Client: The target is a DUF4177 domain-containing protein from Chloroflexota: MSSSPQWEYLTVLVAPEILDYKELHPKAVNGQELQNWKKLDLNTFLGQLGANHWEMTGTISISVDESRAGTSYLFFKRIMS

The starting antibody Fv, numbered sequentially along each chain, is: VH: QVQLVQSGAEVKKPGSSVKVSCKASGGSVRNDDISWVRQAPGQGLEWMGWISFYSGSANYAQKFQGRVIITADESSNTAYMELNSLKSEDTAVYYCAKERRVPSEEYDWGYVYVLDIWGQGTMVTVSS VL: DIVLTQTPLSLPVSLGDQASISCRSSQSDPLLPVRELLHWYLQKPGQSPKLLIYKGSNRASGVPDRFSGSGSGTDFTLKISRVEAEDLGVYFCSQGTLERQITFGAGTKLELK

This is the structural model for those sequences.
């Protein structure tokens, strides 16, 4: 039996534009806001994470008020190299 | 130090297929990715695709989608590139190259990739 | 599709000359500056390509300091302060994407006058 792998984790905050809940964008990674996040396409961003070997492992939806409707955390893991 | 050793030169007829091997030695490549790049005589470099030894996932250049199959055998540390429906325009030297992850300065979660170590090349000649 | 335009395509030099090679990208990236995705390779006659400069300006291991890379936006330059015989060959720039696609420039042949 090989030893268990060590994992590293990445958290993506996704959010809609104000009053447009049809489109979600990657707003922040590990608490750091992305430049021009409102112009980033979520599916394209997820493809980039996949190309860098990140695997989605869970999500948490946030629903605290109207200004945060649709906001969610996406959690990813990757084998630590 | 990792070295990439490719299979020998091949002469093929139009319409046939070729499968070039790329064996890694002198180190572990199990978490590494291998790219394939070709160069027609007197021409520049053309990227064809990459494969992960770890996952077996492949990514292809659009020009070659549907004609190229890139595979990896982790147990033998060997990657393969198969090009189907060969034409005379496919006459080229085919290189494999190991990708190296380089951290991004912009984002600590990001990497960019460079073609660090190259195989010696495999000449494939397609002629009637 | 990304297009990399290298100029000149052929650069005749004398040994000891300073040489300058340009690579211009047709496309920026919304997350990363092109500099982080822009690399240079040297292919000497009869050899496989070798990584020379990565991320615009970083010399690969074993590359002499007479080689320097610079640039910003979509315009990049490789300079050789004093050309030596071992520097002759074809120089290629490359640009990656975050989806890990790769494009090469057409190459610049550095050759003796």

Consultant: All structures and binding outcomes here are predictions from modeled complexes, not measurements.

Client: Light-chain Val34 has no steady target contact. Is binding preserved with V34I?

Consultant: Yes, predicted binding is essentially preserved. Ile34 cannot be placed reliably, and the starting design remains the baseline.

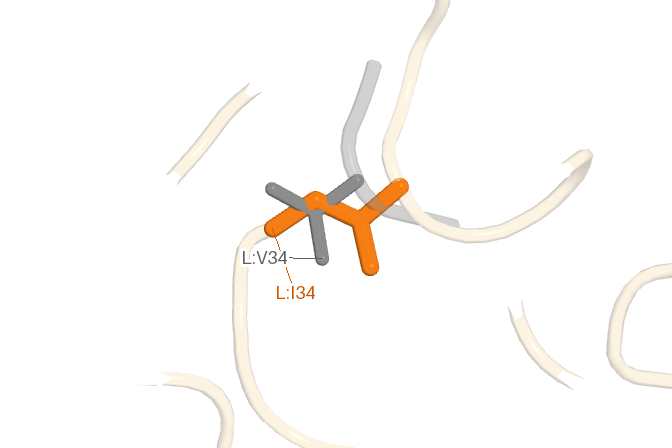
Light-chain V34I, old side chain gray and new orange; target residues, blue in other close-ups, are too distant to draw. The close-ups each come from a single predicted structure, whose polar contacts are dashed; the description keeps to bonds found in a majority of the models.

Client: Could light-chain Q101N, at another position without steady contact, tighten the hold?

Consultant: No, the predicted hold stays similar, and the pose is uncertain. Gln101 stays.

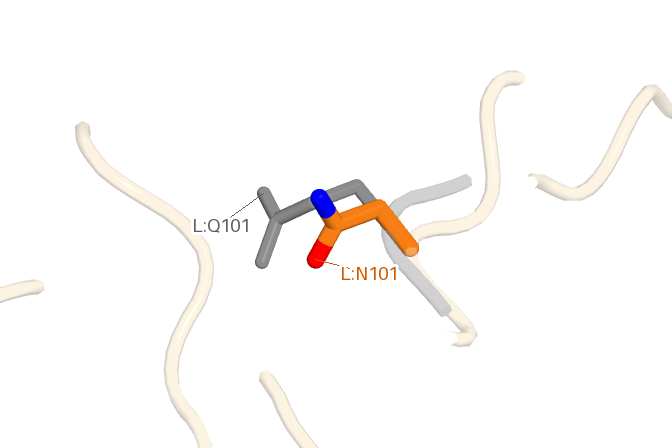
Light-chain Q101N, with no target residue close enough to draw.

Client: Heavy-chain Asp33 hydrogen-bonds to target His53, while heavy-chain Tyr54 and Tyr111 rest against target Ile79 and Arg78, respectively. Where does D33E+Y54I+Y111D land?

Consultant: Above the baseline in the predictions, so it takes over. Glu33 keeps the His53 bond and adds packing, while Ile54 has no steady contact. Asp111 forms a salt bridge with Arg78 and a backbone hydrogen bond to target Asn52. The backbone of heavy-chain Trp109 also gains a bond to target Trp54. Longer reach and charge pairing may help, but no mutation is isolated.

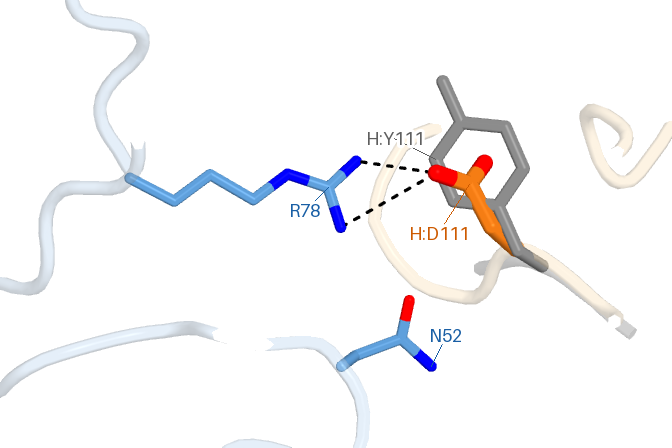
Heavy-chain Y111D with target Asn52 and Arg78.

Client: Heavy-chain Gly110 grazes target Asn52. Does binding survive G110L?

Consultant: Yes, predicted binding improves greatly, making this the baseline. Leu110 still only brushes Asn52; heavy-chain Trp109 gains contact with target Leu34, and heavy-chain Glu33 loses its packing against target His53. Replacing flexible glycine may steady the CDR-H3 loop, though the contacts hardly explain so large a gain.

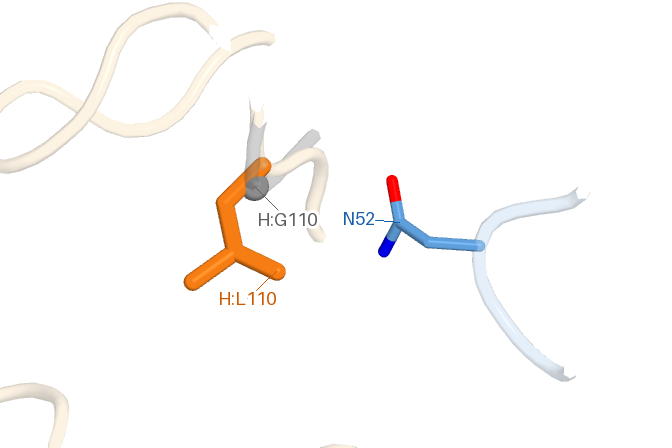
Heavy-chain G110L with target Asn52.

Client: Heavy-chain Trp109 nestles among target Leu10, Val29, Leu34, Phe45 and Leu49, its backbone bonded to Trp54. Could W109L grip more tightly?

Consultant: No, the predicted hold is far looser, so Trp109 stays. No reliable pose emerges. Leucine is hydrophobic too, but probably too small to cover the patch that the indole ring spans.

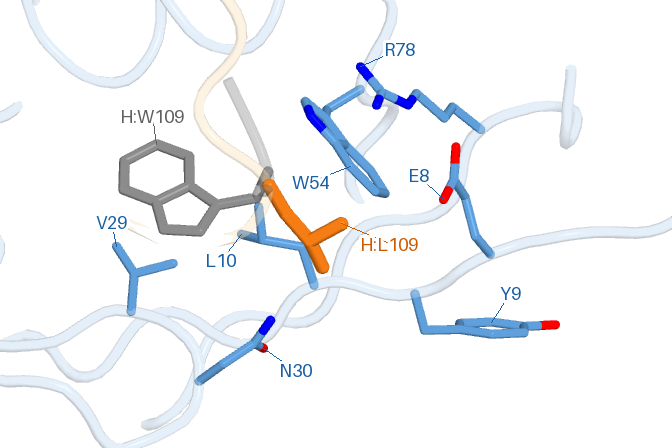
Heavy-chain W109L with target residues including Leu10, Val29 and Trp54.

Client: Heavy-chain Tyr113 hydrogen-bonds to target His53, and light-chain Leu98 lies against target Gln48. Changing both along with that tryptophan, where does heavy-chain W109I+Y113V with light-chain L98D land?

Consultant: Far below the baseline, as computed, and it is dropped. Its contacts are uncertain. Losing tryptophan could suffice, although the other mutations may contribute.

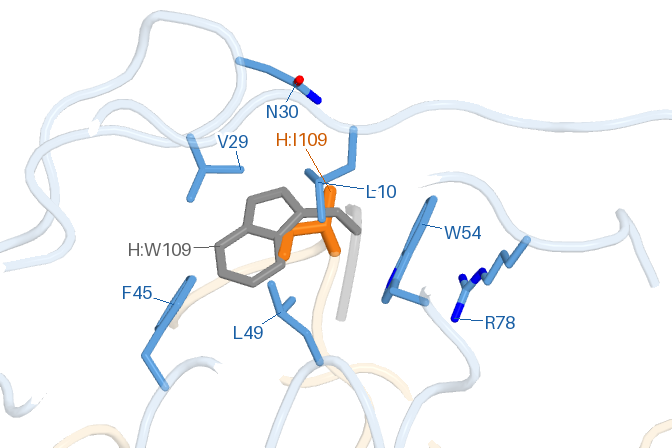
Heavy-chain W109I with target residues including Leu10, Phe45 and Leu49.

Client: Is binding preserved with heavy-chain S57A and light-chain D29L+Q101N? None of the old residues steadily touches the target.

Consultant: Yes, modeled binding is about the same, and the baseline stands. The replacements make no steady contact either, which probably explains it.

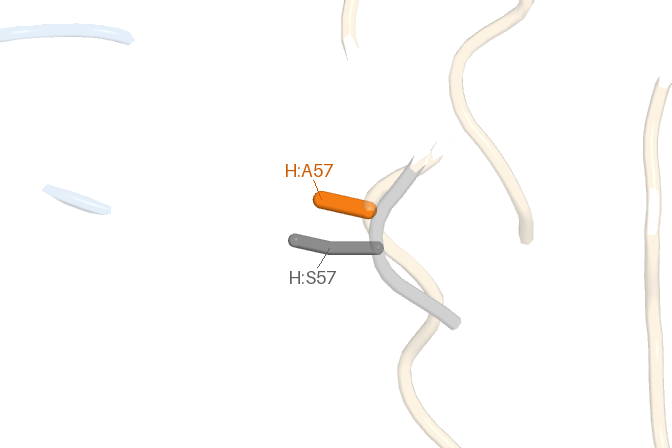
Heavy-chain S57A, with no target residue within drawing range.

Client: Heavy-chain Glu33 bonds to target His53, heavy-chain Asp111 engages target Asn52 and Arg78, and light-chain Leu98 meets target Gln48. Could heavy-chain E33I+D111T with light-chain L98T hold tighter?

Consultant: No, a far looser hold is predicted, so the baseline stays. There is no dependable pose. Isoleucine's side chain cannot hydrogen-bond, and threonine offers neither aspartate's charge nor leucine's bulk, but their effects cannot be separated.

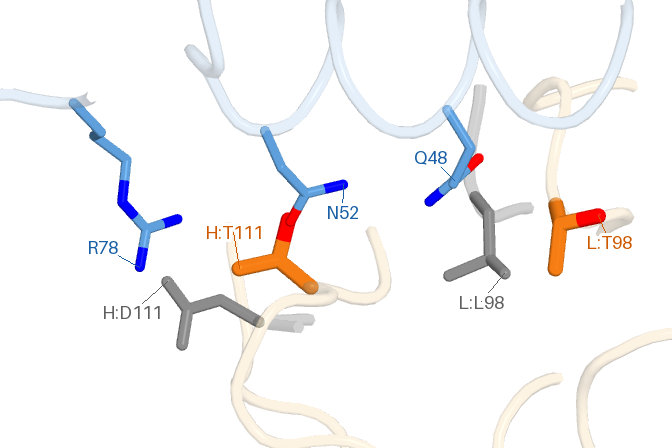
Heavy-chain D111T and light-chain L98T with target Gln48, Asn52 and Arg78.

Client: Heavy-chain Arg101 sits near target Arg78, another positive charge. Where does R101P land?

Consultant: Above the baseline in predicted binding, and it is carried forward. Pro101 makes no steady contact, so the gain plausibly comes from relieving repulsion, perhaps also from stiffening CDR-H3.

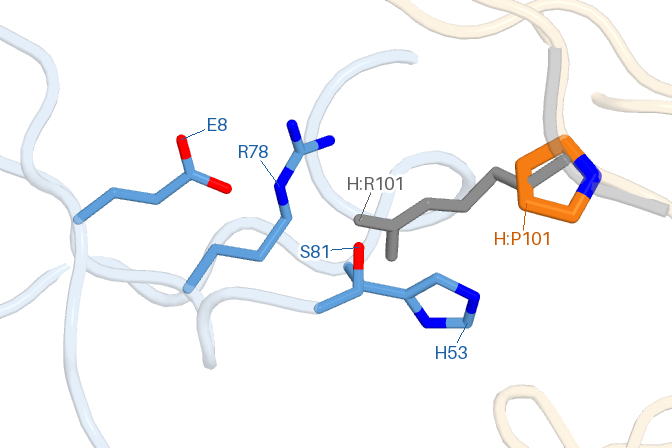
Heavy-chain R101P with target Glu8, His53, Arg78 and Ser81.

Client: Is binding preserved with heavy-chain D108P+D111N and light-chain D29L? Of these aspartates, only Asp111 has steady partners, target Asn52 and Arg78.

Consultant: Preserved and improved, the predictions say, giving a new baseline. Asn111 keeps the backbone bond to Asn52 but loses the salt bridge; Pro108 and Leu29 make no lasting contact. Heavy-chain Trp109 gains a backbone bond to Arg78, while light-chain Pro30 leaves target Leu40. Proline may shape the loop favorably, though its effect is not isolated. The salt bridge appears dispensable here.

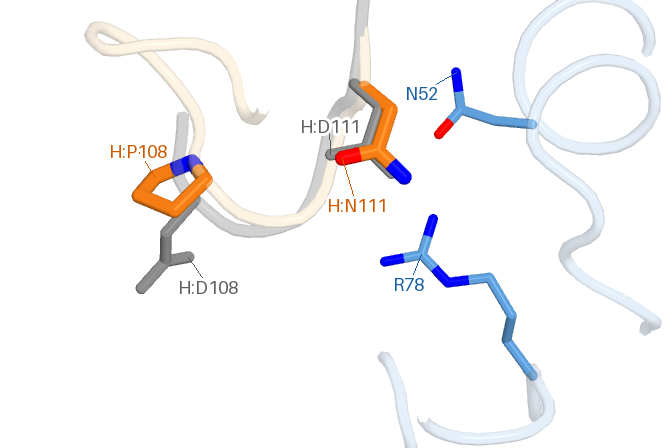
Heavy-chain D108P+D111N with target Asn52 and Arg78.

Client: Light-chain Arg100 leans on target Ala51 and hydrogen-bonds to its backbone. Could R100W strengthen the hold?

Consultant: No, the modeled hold is looser, so Arg100 stays. Tryptophan makes the same kinds of contact, leaving the loss unexplained; flexible, charged arginine may simply suit this spot better.

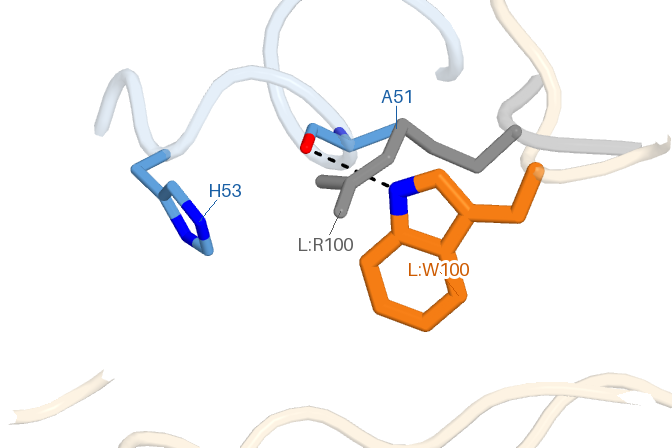
Light-chain R100W with target Ala51 and His53.

Client: Heavy-chain Trp109 covers the hydrophobic patch, with backbone bonds to target Trp54 and Arg78. Where does W109T land?

Consultant: Far below the baseline by prediction, and it is discarded. No trustworthy pose emerges, but small, polar threonine presumably leaves much of the patch uncovered.

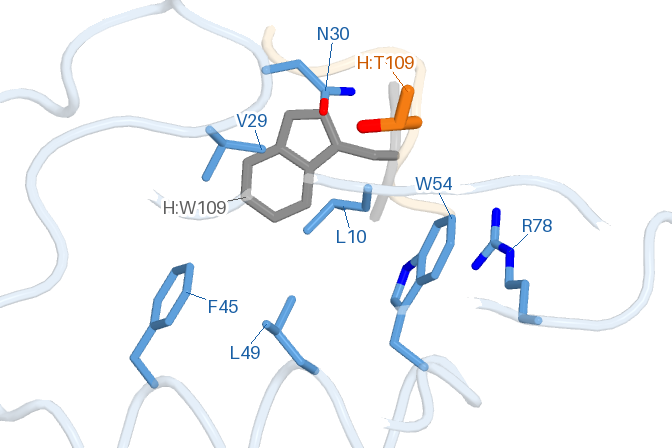
Heavy-chain W109T with target residues including Val29, Phe45 and Leu49.

Client: Heavy-chain Glu106 skims target Gln35, heavy-chain Asn111 bonds to target Asn52, and light-chain Leu98 contacts target Gln48. Does binding survive heavy-chain E106T+N111Q with light-chain L98S?

Consultant: Predicted binding is sharply reduced, so the baseline holds. Thr106 has no steady contact, and Gln111 keeps the backbone bond. Ser98 touches and hydrogen-bonds to Gln48, while light-chain Glu99 loses its own bond to that residue. Disruption around Gln48 may matter, but no single mutation can be blamed.

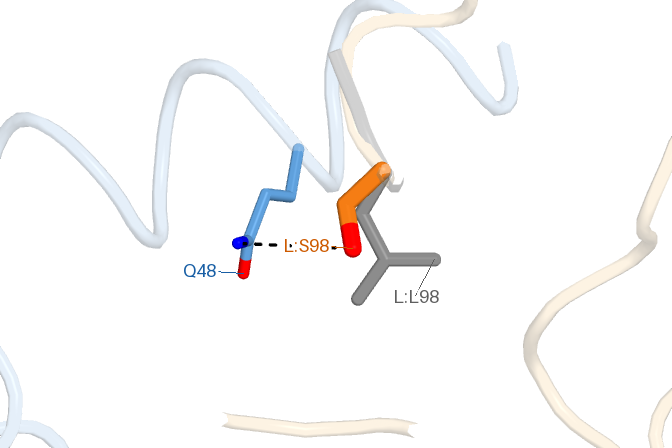
Light-chain L98S with target Gln48.

Client: Could heavy-chain N111Y alone, where the backbone bonds to target Asn52, give a tighter hold?

Consultant: No, the expected hold stays similar, and Asn111 remains. Tyrosine keeps that bond, rests against target Arg78 and hydrogen-bonds to target Ser81. The extra contacts bring no clear gain, suggesting that the backbone bond matters more.

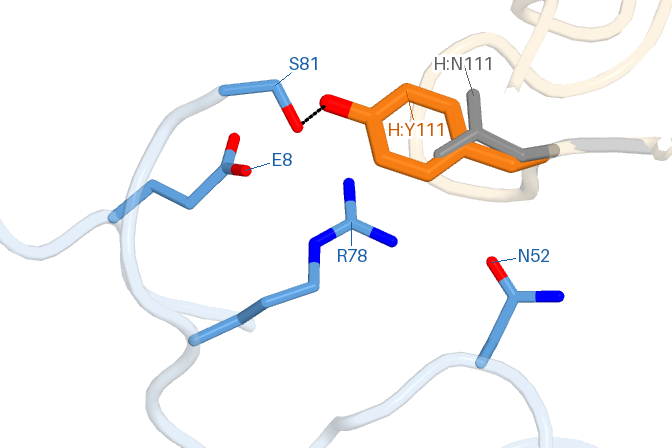
Heavy-chain N111Y with target Glu8, Asn52, Arg78 and Ser81.

Client: Light-chain Leu31 shares target Leu34 and Phe45 with heavy-chain Trp109, and light-chain Arg100 bonds to target Ala51. Where does heavy-chain W109V with light-chain L31K+R100I land?

Consultant: Far below the baseline in the predictions, so it is set aside. Its pose is unresolved. Losing tryptophan is again a likely cause, perhaps compounded by placing lysine's charge beside hydrophobic residues and removing arginine's hydrogen bond.

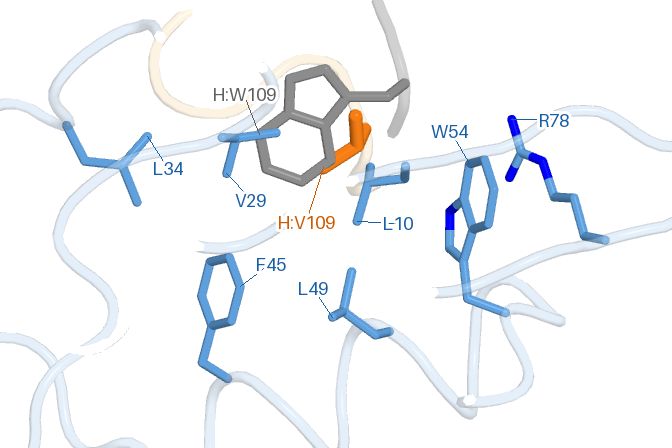
Heavy-chain W109V with target residues including Leu10, Leu34 and Phe45.

Client: Is binding preserved with heavy-chain N111Y and light-chain L31I+E99G? Asn111 bonds to target Asn52, Leu31 touches target Leu34 and Phe45, and Glu99 packs against and bonds to target Gln48.

Consultant: No, predicted binding is reduced, and the mutant is not kept. Tyr111 retains the backbone bond and touches target Arg78. Ile31 keeps Phe45 but trades Leu34 for target Leu40, Gly99 only grazes target Gln48 and Ala51, and heavy-chain Tyr107 loses its bond to the backbone of target Gln35. Since N111Y alone is neutral, the light-chain mutations are the likelier cause.

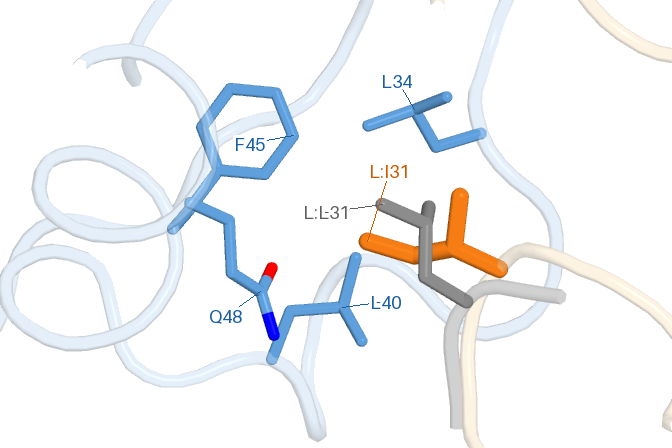
Light-chain L31I with target Leu34, Leu40, Phe45 and Gln48.

Client: Which design is best overall?

Consultant: The one carrying heavy-chain D33E+Y54I+R101P+D108P+G110L+Y111N and light-chain D29L. Its interface is confidently modeled, and it is predicted to bind far better than the start: VH: QVQLVQSGAEVKKPGSSVKVSCKASGGSVRNDEISWVRQAPGQGLEWMGWISFISGSANYAQKFQGRVIITADESSNTAYMELNSLKSEDTAVYYCAKERPVPSEEYPWLNVYVLDIWGQGTMVTVSS VL: DIVLTQTPLSLPVSLGDQASISCRSSQSLPLLPVRELLHWYLQKPGQSPKLLIYKGSNRASGVPDRFSGSGSGTDFTLKISRVEAEDLGVYFCSQGTLERQITFGAGTKLELK

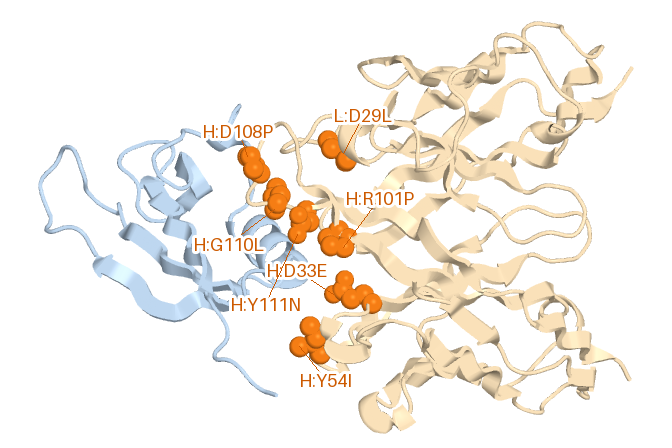
The final complex, target pale blue and binder pale orange, with side chains that differ from the start as orange spheres.

Client: What does this target want from a binder?

Consultant: Above all, the predictions favor a large aromatic side chain, tryptophan, at heavy-chain 109, covering target Leu10, Val29, Leu34, Phe45 and Leu49. Heavy-chain Tyr107 and light-chain Leu31 extend that hydrophobic packing. Nearby in the heavy chain, they favor leucine over glycine at 110 and proline over arginine at 101. Heavy-chain 111 supplies a backbone bond to target Asn52, with asparagine or tyrosine serving about equally.

The favored design also pairs heavy-chain Glu33 with target His53, light-chain Leu98 and Glu99 with target Gln48, and light-chain Arg100 with target Ala51.

The predictions argue against smaller residues at heavy-chain 109, tryptophan at light-chain 100 and, probably, positive charge near target Arg78. Polar residues at light-chain 98 and glycine at light-chain 99 also look unfavorable, though that evidence comes only from combined mutations.